Reading the interface of a minibinder and a bacterial cysteine hydrolase

The binder covers a surface made mostly of loops on a bacterial protein of the cysteine hydrolase family. This surface combines a patch of aromatic and aliphatic side chains, a polar loop rich in asparagine and arginine, and a separate arginine to one side. The binder is a helical miniprotein of 68 residues.

Target sequence: MTLRAIGIDTALIIIDLQQGTAKNPFIHPIGGVIENASKLVTVFRRHQFPVVFISFRPNARPSRNDSIKTGAQEAPVDFLSPLPALHPAPGDILIEKTTWSAFAGTELDPILKERGITRLVLAGVATSIGVESSARAAYDLGYGLVVVSDAITDLRRETHDNSLERVFPIIAEIGLTVDVIGAFED

Starting binder: MRKKTKKFYDSLTPEQKIKLAEIVWWGSQEEQDELFDKMGVKTQEDYQEFIEDIPELLEEDVKKLEEQ

Structure prediction before any mutation:
Amino acid sequence: MTLRAIGIDTALIIIDLQQGTAKNPFIHPIGGVIENASKLVTVFRRHQFPVVFISFRPNARPSRNDSIKTGAQEAPVDFLSPLPALHPAPGDILIEKTTWSAFAGTELDPILKERGITRLVLAGVATSIGVESSARAAYDLGYGLVVVSDAITDLRRETHDNSLERVFPIIAEIGLTVDVIGAFED
Amino acid sequence: MRKKTKKFYDSLTPEQKIKLAEIVWWGSQEEQDELFDKMGVKTQEDYQEFIEDIPELLEEDVKKLEEQ
């Protein structure tokens, strides 16, 4: 797959690769997905293009049980942290979301627009949940998209394949990690 | 680890474990509340233990499969 060249208008968006979510029974070994995401972080940071880590805070909606204060007030300390293997750094953008889309109820869009970003490279979990929801929202907001097919995974083969084969080809370029790295201009 | 959580988890089929992971992370609040009721998760401390225990059990199963 040949991708259009990646330049200054492009940001990397890593979705929900965090301490809690990485423990799930994904259909691909998570170590390989994390390794590919780490390579993407490295190349984006080397070129000084924005790296965005999206963290999901579960249970943020009101519980009918008032004794359980879910979401906003008391998460475990490292539950929301990006995985250390992704090498998050002080200059990276950290966005916390409380639902599926990285854009829903967050400052992601205005932050990206202020920086002149018009194209997103997407990686992370889960393919049919946070990744697809964010891709659809980004498309509606006018972003160009690249989905990194070996840097995403899902809990179910059927939903992963549907996103990758039926949804993403309509709204995005699709490439492997090596294709993205190879598309950088020196 | 809560003994009730371990006993519940060990009773699940592989498909039920996938559904559990979906509910715990991305499920609706109604599905999550139903799970909390079933598991006797009534306090913030119960919640903290439960949300830490389930991912750990899931990871143990994943590691066993990867070692085969």
């Amino acid at each position: 797959m040949t991708l259009r060249a990646i330049g200054i208008d492009t940001a990397l968006i890593i979705i929900d690769l965090q301490q809690g979510t990485a423990k799930n029974p994904f259909i691909h070994p998570i170590g390989g997905v994390i390794e590919n995401a780490s390579k993407l972080v490295t190349v984006f940071r080397r070129h000084q293009f924005p790296v965005v880590f999206i963290s999901f805070r579960p249970n943020a909606r009101p519980s009918r049980n008032d004794s359980i204060k879910t979401g906003a007030q008391e998460a475990p300390v490292d539950f929301l942290s990006p995985l250390p293997a992704l090498h998050p750094a002080p200059g990276d953008i950290l966005i916390e979301k409380t639902t599926w889309s990285a854009f829903a109820g967050t400052e992601l869009d205005p932050i990206l627009k202020e920086r002149g970003i018009t194209r997103l490279v997407l990686a992370g979990v889960a393919t049919s949940i946070g990744v697809e929801s964010s891709a659809r929202a980004a498309y509606d907001l006018g972003y160009g998209l690249v989905v990194v097919s070996d840097a995403i995974t899902d809990l179910r083969r059927e939903t992963h394949d549907n996103s990758l084969e039926r949804v993403f080809p309509i709204i995005a370029e699709i490439g492997l990690t090596v294709d993205v790295i190879g598309a950088f201009e020196d | 680890m809560r003994k009730k959580t371990k006993k519940f988890y060990d009773s699940l089929t592989p498909e039920q474990k996938i559904k559990l992971a979906e509910i715990v992370w991305w499920g609706s609040q109604e599905e999550q509340d139903e799970l909390f009721d079933k598991m006797g998760v009534k306090t913030q401390e119960d919640y903290q233990e439960f949300i830490e225990d389930i991912p750990e059990l899931l990871e143990e199963d994943v590691k066993k499969l990867e070692e085969q």

All structures and binding outcomes here come from computation, and none has been measured. Each step makes one or more swaps in the binder and is compared with the current lead, the best design up to that point.

Step 1. Is Asp33→Glu/Glu59→Met/Val62→Leu favourable or unfavourable for binding? Result: Predicted unfavourable, so the starting design remains the lead. In helix 3, binder Asp33 hydrogen-bonds to target Ser63 and the Arg64 backbone and forms a salt bridge with Arg64. The longer Glu gives these up and only grazes target Ile68 and Thr70, while binder Asp37 also loses its bridge to Arg64. In helix 4, the new Met and Leu keep the old contacts with target Lys23 and Pro25. Position 33 is the likeliest cause, though the swaps are not separated.

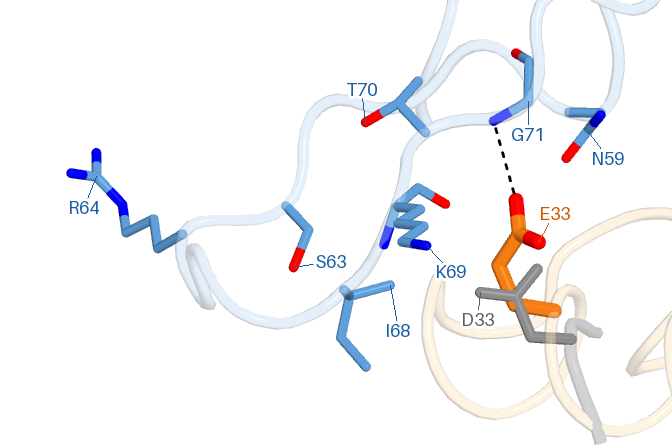
Asp33→Glu near target Ser63, Arg64, Ile68 and Thr70, with the old side chain gray, the new one orange and target residues blue. In every panel, a dashed line is a polar contact in that particular model; a bond that most other predictions lack is treated as absent in the text.

Step 2. Is binding preserved in the Pro55→Ala variant? Result: Preserved and improved, by prediction, and this becomes the current lead. Pro55, in helix 4, rests against target Lys23. Ala keeps that contact and adds target Phe79, and binder Trp26 gains target Ala126. Alanine restores the backbone NH that proline lacks, which may let the helix settle more comfortably against the target.

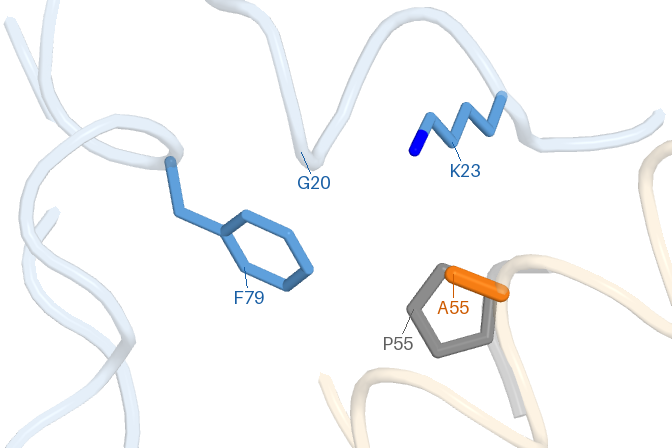
Pro55→Ala with target Gly20, Lys23 and Phe79.

Step 3. Is Lys19→Glu likely to strengthen binding? Result: No, it is predicted to be about neutral, and the lead is unchanged. An acid near target Arg156 might seem attractive, but Lys and Glu alike only brush it from this spot in helix 2. The charge reversal probably matters little because no salt bridge forms.

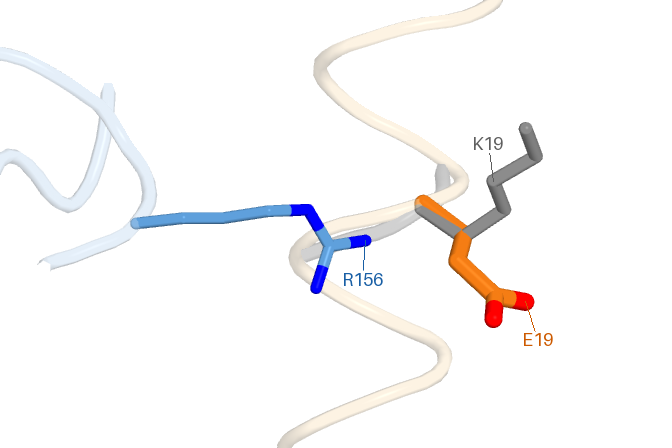
Lys19→Glu beside target Arg156.

Step 4. Does Ile18→Val favour or disfavour binding? Result: The model disfavours it, and Ile stays. Both side chains lie against target Arg156 from helix 2. The losses appear in helix 3, where binder Gln29 and Asp33 lose contacts with target Ser63 and binder Phe36 leaves target Ile68. A shorter side chain may seat the binder differently, but the local contacts do not explain the drop.

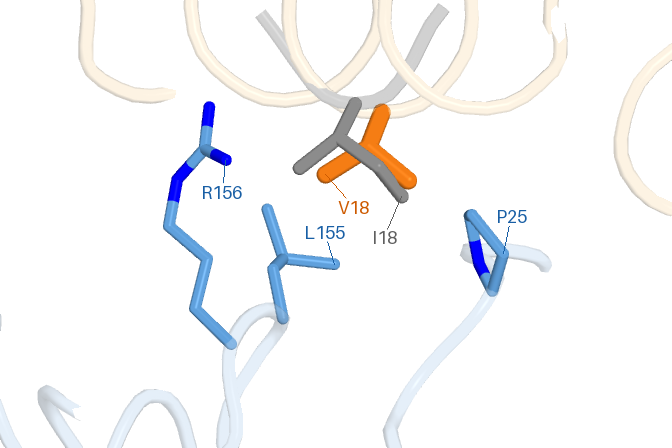
Ile18→Val with target Pro25, Leu155 and Arg156.

Step 5. Does binding survive in the Glu22→Ile/Ser28→Trp/Asp33→His variant? Result: Predicted binding falls sharply, with no reliable placement of the binder, and the variant is dropped. In the lead, binder Glu22 forms a salt bridge with target Arg156, Asp33 hydrogen-bonds to target Ser63, and the loop residue Ser28 skims target Arg61. The swaps remove two acids from an arginine-rich surface and add a bulky ring. Any of them could be responsible.

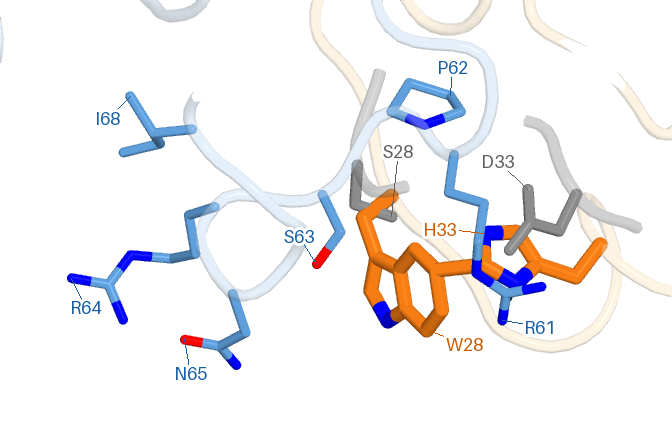
Ser28→Trp and Asp33→His beside target Arg61 to Asn65 and Ile68.

Step 6. Is Ala21→Trp likely to tighten binding? Result: No, it is expected to weaken it greatly, so Ala is kept. From helix 2, Ala21 makes only glancing contact with target Asn24, Pro25 and Leu155. With Trp, the model cannot place the binder confidently. The light contact probably marks a narrow gap with no room for an indole ring.

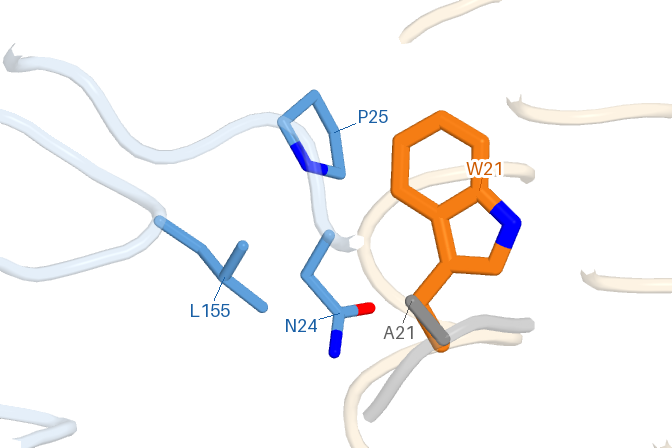
Ala21→Trp with target Asn24, Pro25 and Leu155.

Step 7. Is Trp26→Met favourable or unfavourable? Result: Strongly unfavourable in the prediction, and the lead stands. Binder Trp26, in helix 2, nestles among target Phe26, Phe56, Trp100, Ala126, Ile129 and Leu155, and its backbone hydrogen-bonds to Trp100. The Met variant has no dependable bound structure. Methionine is hydrophobic too, so the pocket seems to need the size and flat, rigid shape of the ring.

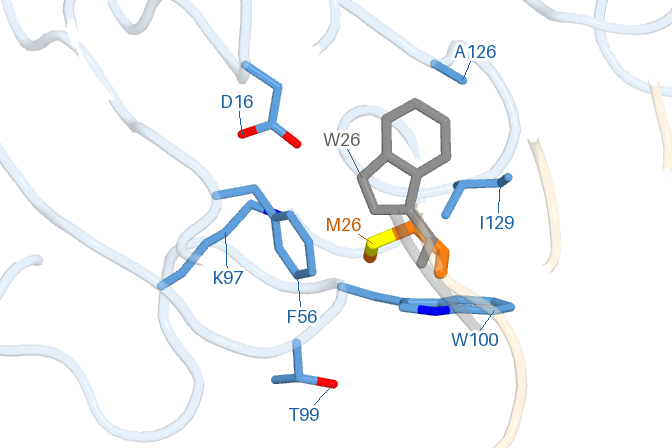
Trp26→Met among target residues including Asp16, Phe56, Trp100, Ala126 and Ile129.

Step 8. Is binding preserved with Phe36→Asn? Result: Yes, and computed to improve, making this the current lead. Phe36, in helix 3, leans on target Asn59 and Ile68, whereas Asn only just reaches Asn59. Meanwhile binder Gln29 closes against target Asn59 and gains hydrogen bonds to the backbone of target Ala60 and Arg61. Removing the ring may let the helix meet this polar loop more closely.

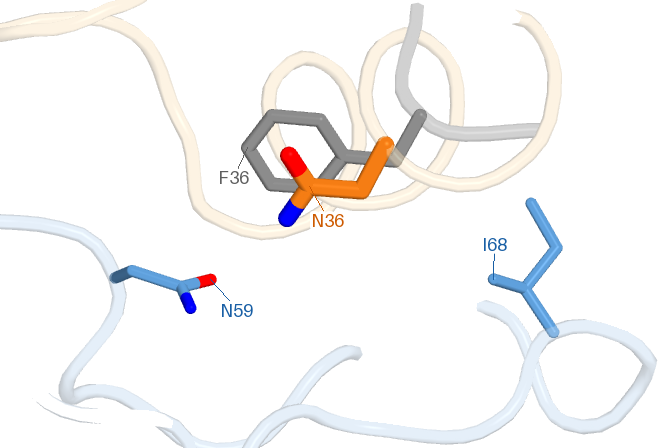
Phe36→Asn with target Asn59 and Ile68.

Step 9. Is Glu67→Lys likely to strengthen binding? Result: No, the prediction is roughly unchanged, and Glu stays. At this end of helix 4, neither side chain has a lasting contact with the target, which probably explains why the charge makes so little difference.

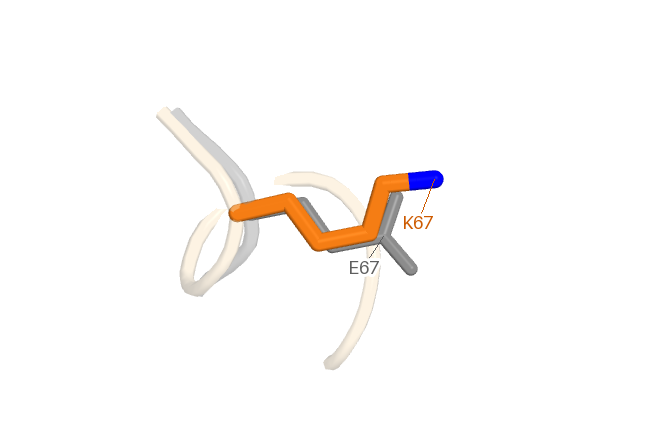
Glu67→Lys, with no target residue close enough to be drawn.

Step 10. Does Ile18→Glu/Trp25→Leu/Asn36→Ser help or hurt binding? Result: It is predicted to hurt badly, and none of the swaps is kept. In the lead, binder Trp25 spreads from helix 2 across target Gly20, Thr21, Pro58 and Phe79. Binder Ile18 rests on target Arg156, and Asn36 lightly touches target Asn59. The variant yields no trustworthy complex. Losing the broad Trp surface is a plausible cause, but it cannot be separated from the other changes.

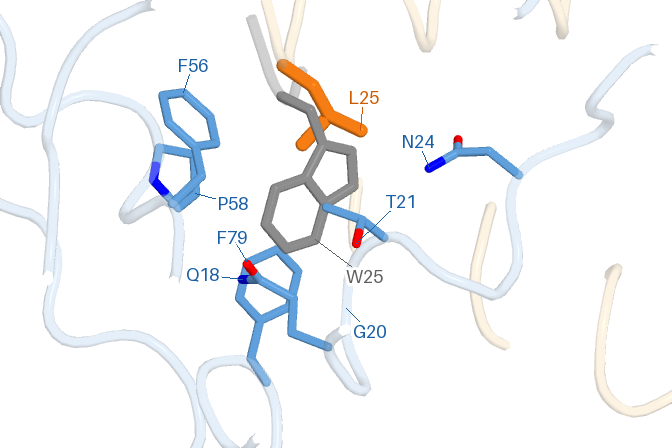
Trp25→Leu with target residues including Gly20, Thr21, Phe56, Pro58 and Phe79.

Step 11. Is binding maintained in the Gln32→Gly variant? Result: No, modelled binding is greatly reduced, and Gln stays. From helix 3, Gln32 lies against target Asn59 and hydrogen-bonds to its backbone. Gly makes no stable contact, the binder shifts, and binder Gln29 also loses its hold on Asn59. The two glutamines appear to work together, and glycine may loosen the helix as well.

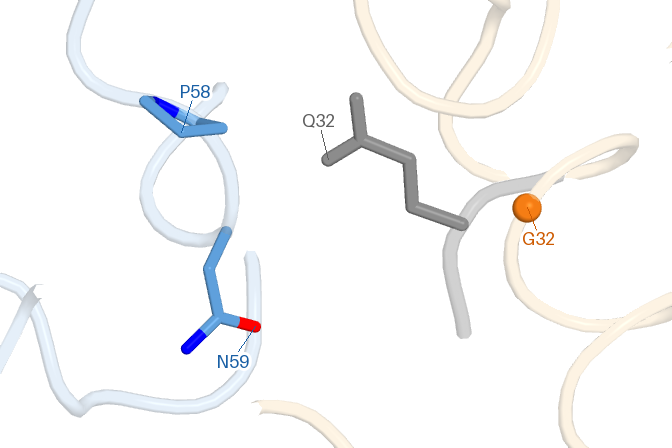
Gln32→Gly with target Pro58 and Asn59.

Step 12. Is Ala55→Leu likely to improve binding? Result: No, the model expects weaker binding, so Ala remains. Leu touches target Phe79 just as Ala does and finds no new partner. Elsewhere, binder Trp26 loses target Thr21 and binder Gln29 loses its bond to the target Ala60 backbone. The added bulk may nudge the binder out of position.

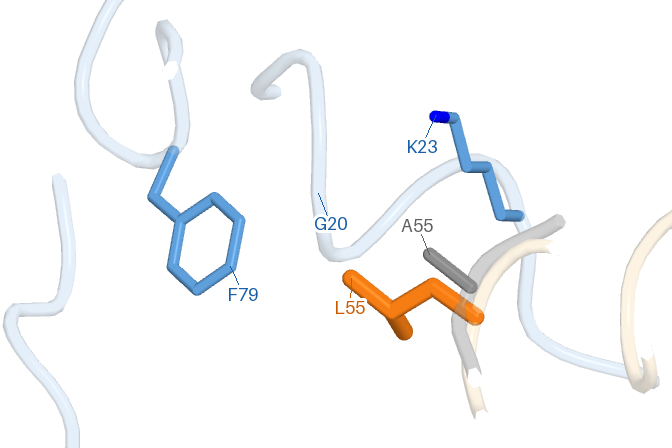
Ala55→Leu with target Gly20, Lys23 and Phe79.

Step 13. Is Gln48→Met/Glu60→Lys/Leu65→Glu favourable or unfavourable? Result: Predicted favourable, and all three helix 4 swaps enter the current lead. Gln48 hydrogen-bonds to the target Glu74 backbone and touches target Pro76. Met instead lies against target Phe79 and Leu80, nonpolar partners that suit its side chain, and binder Trp25 now reaches Leu80 too. Binder positions 60 and 65 have no persistent target contact before or after. Met48 is thus the natural explanation, although this step does not isolate it.

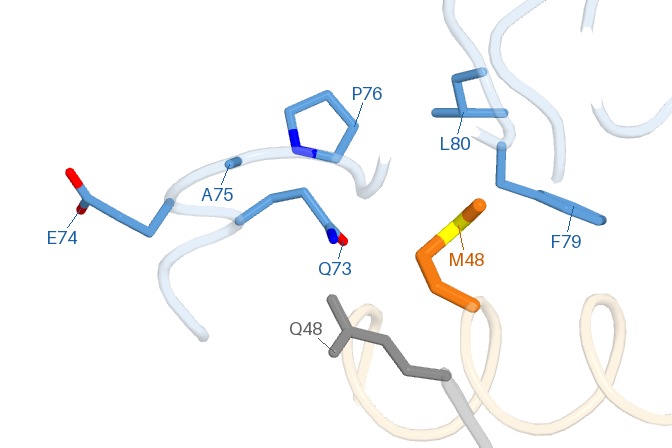
Gln48→Met with target Gln73 to Pro76, Phe79 and Leu80.

Step 14. Is binding preserved with Asp33→His? Result: No, it is predicted to be reduced, and Asp stays. In the lead, Asp33 touches target Ser63 and holds target Arg64 through both a salt bridge and a bond to its backbone. His turns to target Arg61 and hydrogen-bonds to the target Pro62 backbone. These new contacts apparently do not repay the lost charge pair.

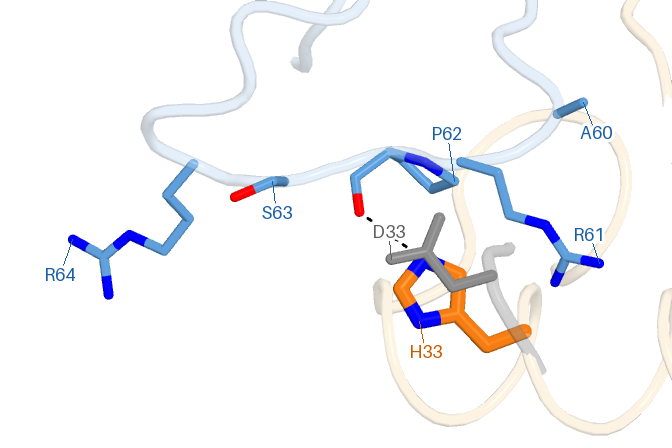
Asp33→His with target Ala60 to Arg64.

Step 15. Is Asp33→Asn likely to strengthen binding? Result: No, a large loss is predicted, and the lead holds. Asn has nearly the shape of Asp but no charge. It loses target Ser63 and Arg64 and merely grazes target Asn65, while binder Trp26 loses a hydrogen bond to target Asp16. Together with Glu in step 1 and His in step 14, this suggests that the site needs both negative charge and short reach.

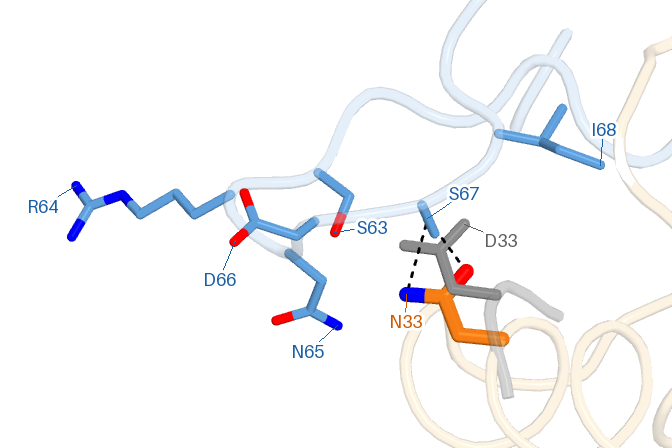
Asp33→Asn with target Ser63 to Ile68.

Step 16. Does Lys42→Val/Ala55→Lys/Glu66→Met favour or disfavour binding? Result: The prediction strongly disfavours it, and the variant is set aside. Binder loop residue 42 trades a faint contact with target Ile68 for a hydrogen bond from its backbone to target Asn65. Binder residue 66 loses a slight touch on target Pro29. Binder Lys55 keeps target Phe79 but loses target Lys23, which Ala touches in this lead. Bulk and like-charge repulsion at position 55 could contribute, though no single swap can be blamed.

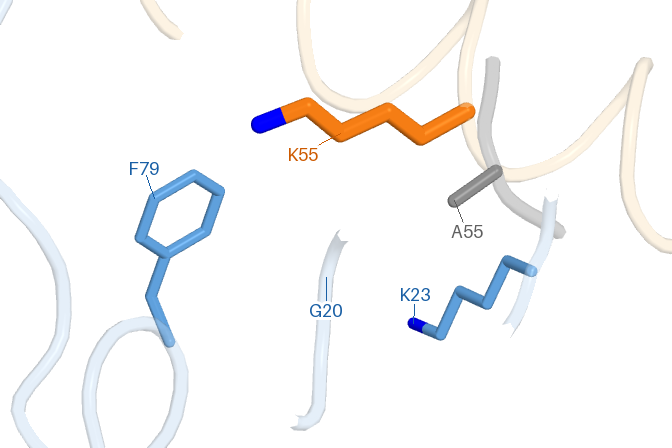
Ala55→Lys with target Gly20, Lys23 and Phe79.

Step 17. Is binding preserved in the Met48→Ala variant? Result: No, computed binding is weaker, so Met stays. Ala touches target Pro76 but no longer Phe79 or Leu80, and binder Trp25 also loses Leu80. This supports the inference from step 13 that a long nonpolar side chain at position 48 helps cover the patch.

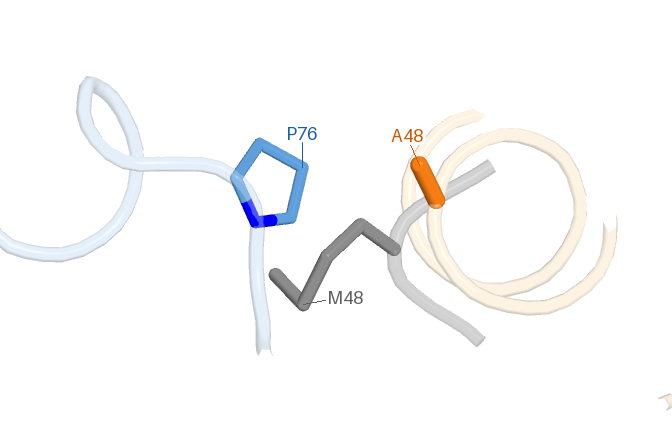
Met48→Ala near target Pro76, with the old binder laid onto the new pose.

The best design overall is the lead from step 13, carrying Pro55→Ala/Phe36→Asn/Gln48→Met/Glu60→Lys/Leu65→Glu. It is predicted to bind far better than the starting design, with a confidently modelled interface.

Final binder: MRKKTKKFYDSLTPEQKIKLAEIVWWGSQEEQDELNDKMGVKTQEDYMEFIEDIAELLEKDVKKEEEQ

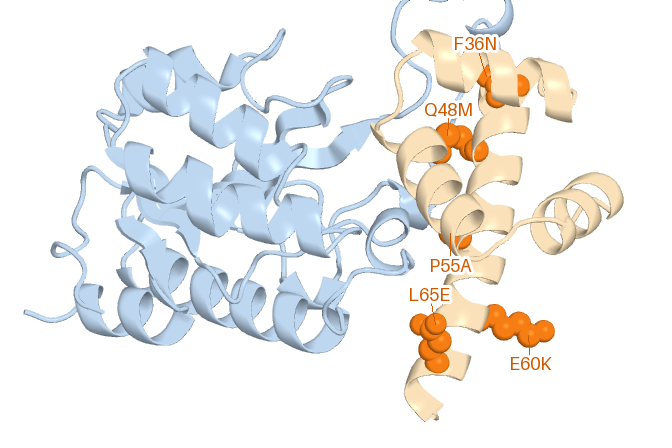
The final complex, with the target pale blue, the binder pale orange and side chains that differ from the start as orange spheres.

What does this target want from a binder? The predictions favour a large aromatic anchor, binder Trp26, in the pocket around target Phe56 and Ile129. Beside it, binder Trp25 and a long nonpolar Met48 cover target Phe79 and Leu80, although Trp25 is never changed alone. Along the target loop from Asn59 to Arg64, they favour polar partners: binder Gln29 and Gln32 for hydrogen bonds, Asn over Phe at position 36, and the short acid Asp33, supported by Asp37. At target Arg156, the final model keeps salt bridges from binder Glu15 and Glu22, and Ile is preferred to Val at position 18.

The predictions argue against bulk at binder positions 21 and 55, where Ala does best, and against trimming positions 26, 32 or 48 or replacing Asp33. Charge reversals at binder positions 19 and 67, which have little or no target contact, are expected to make little difference.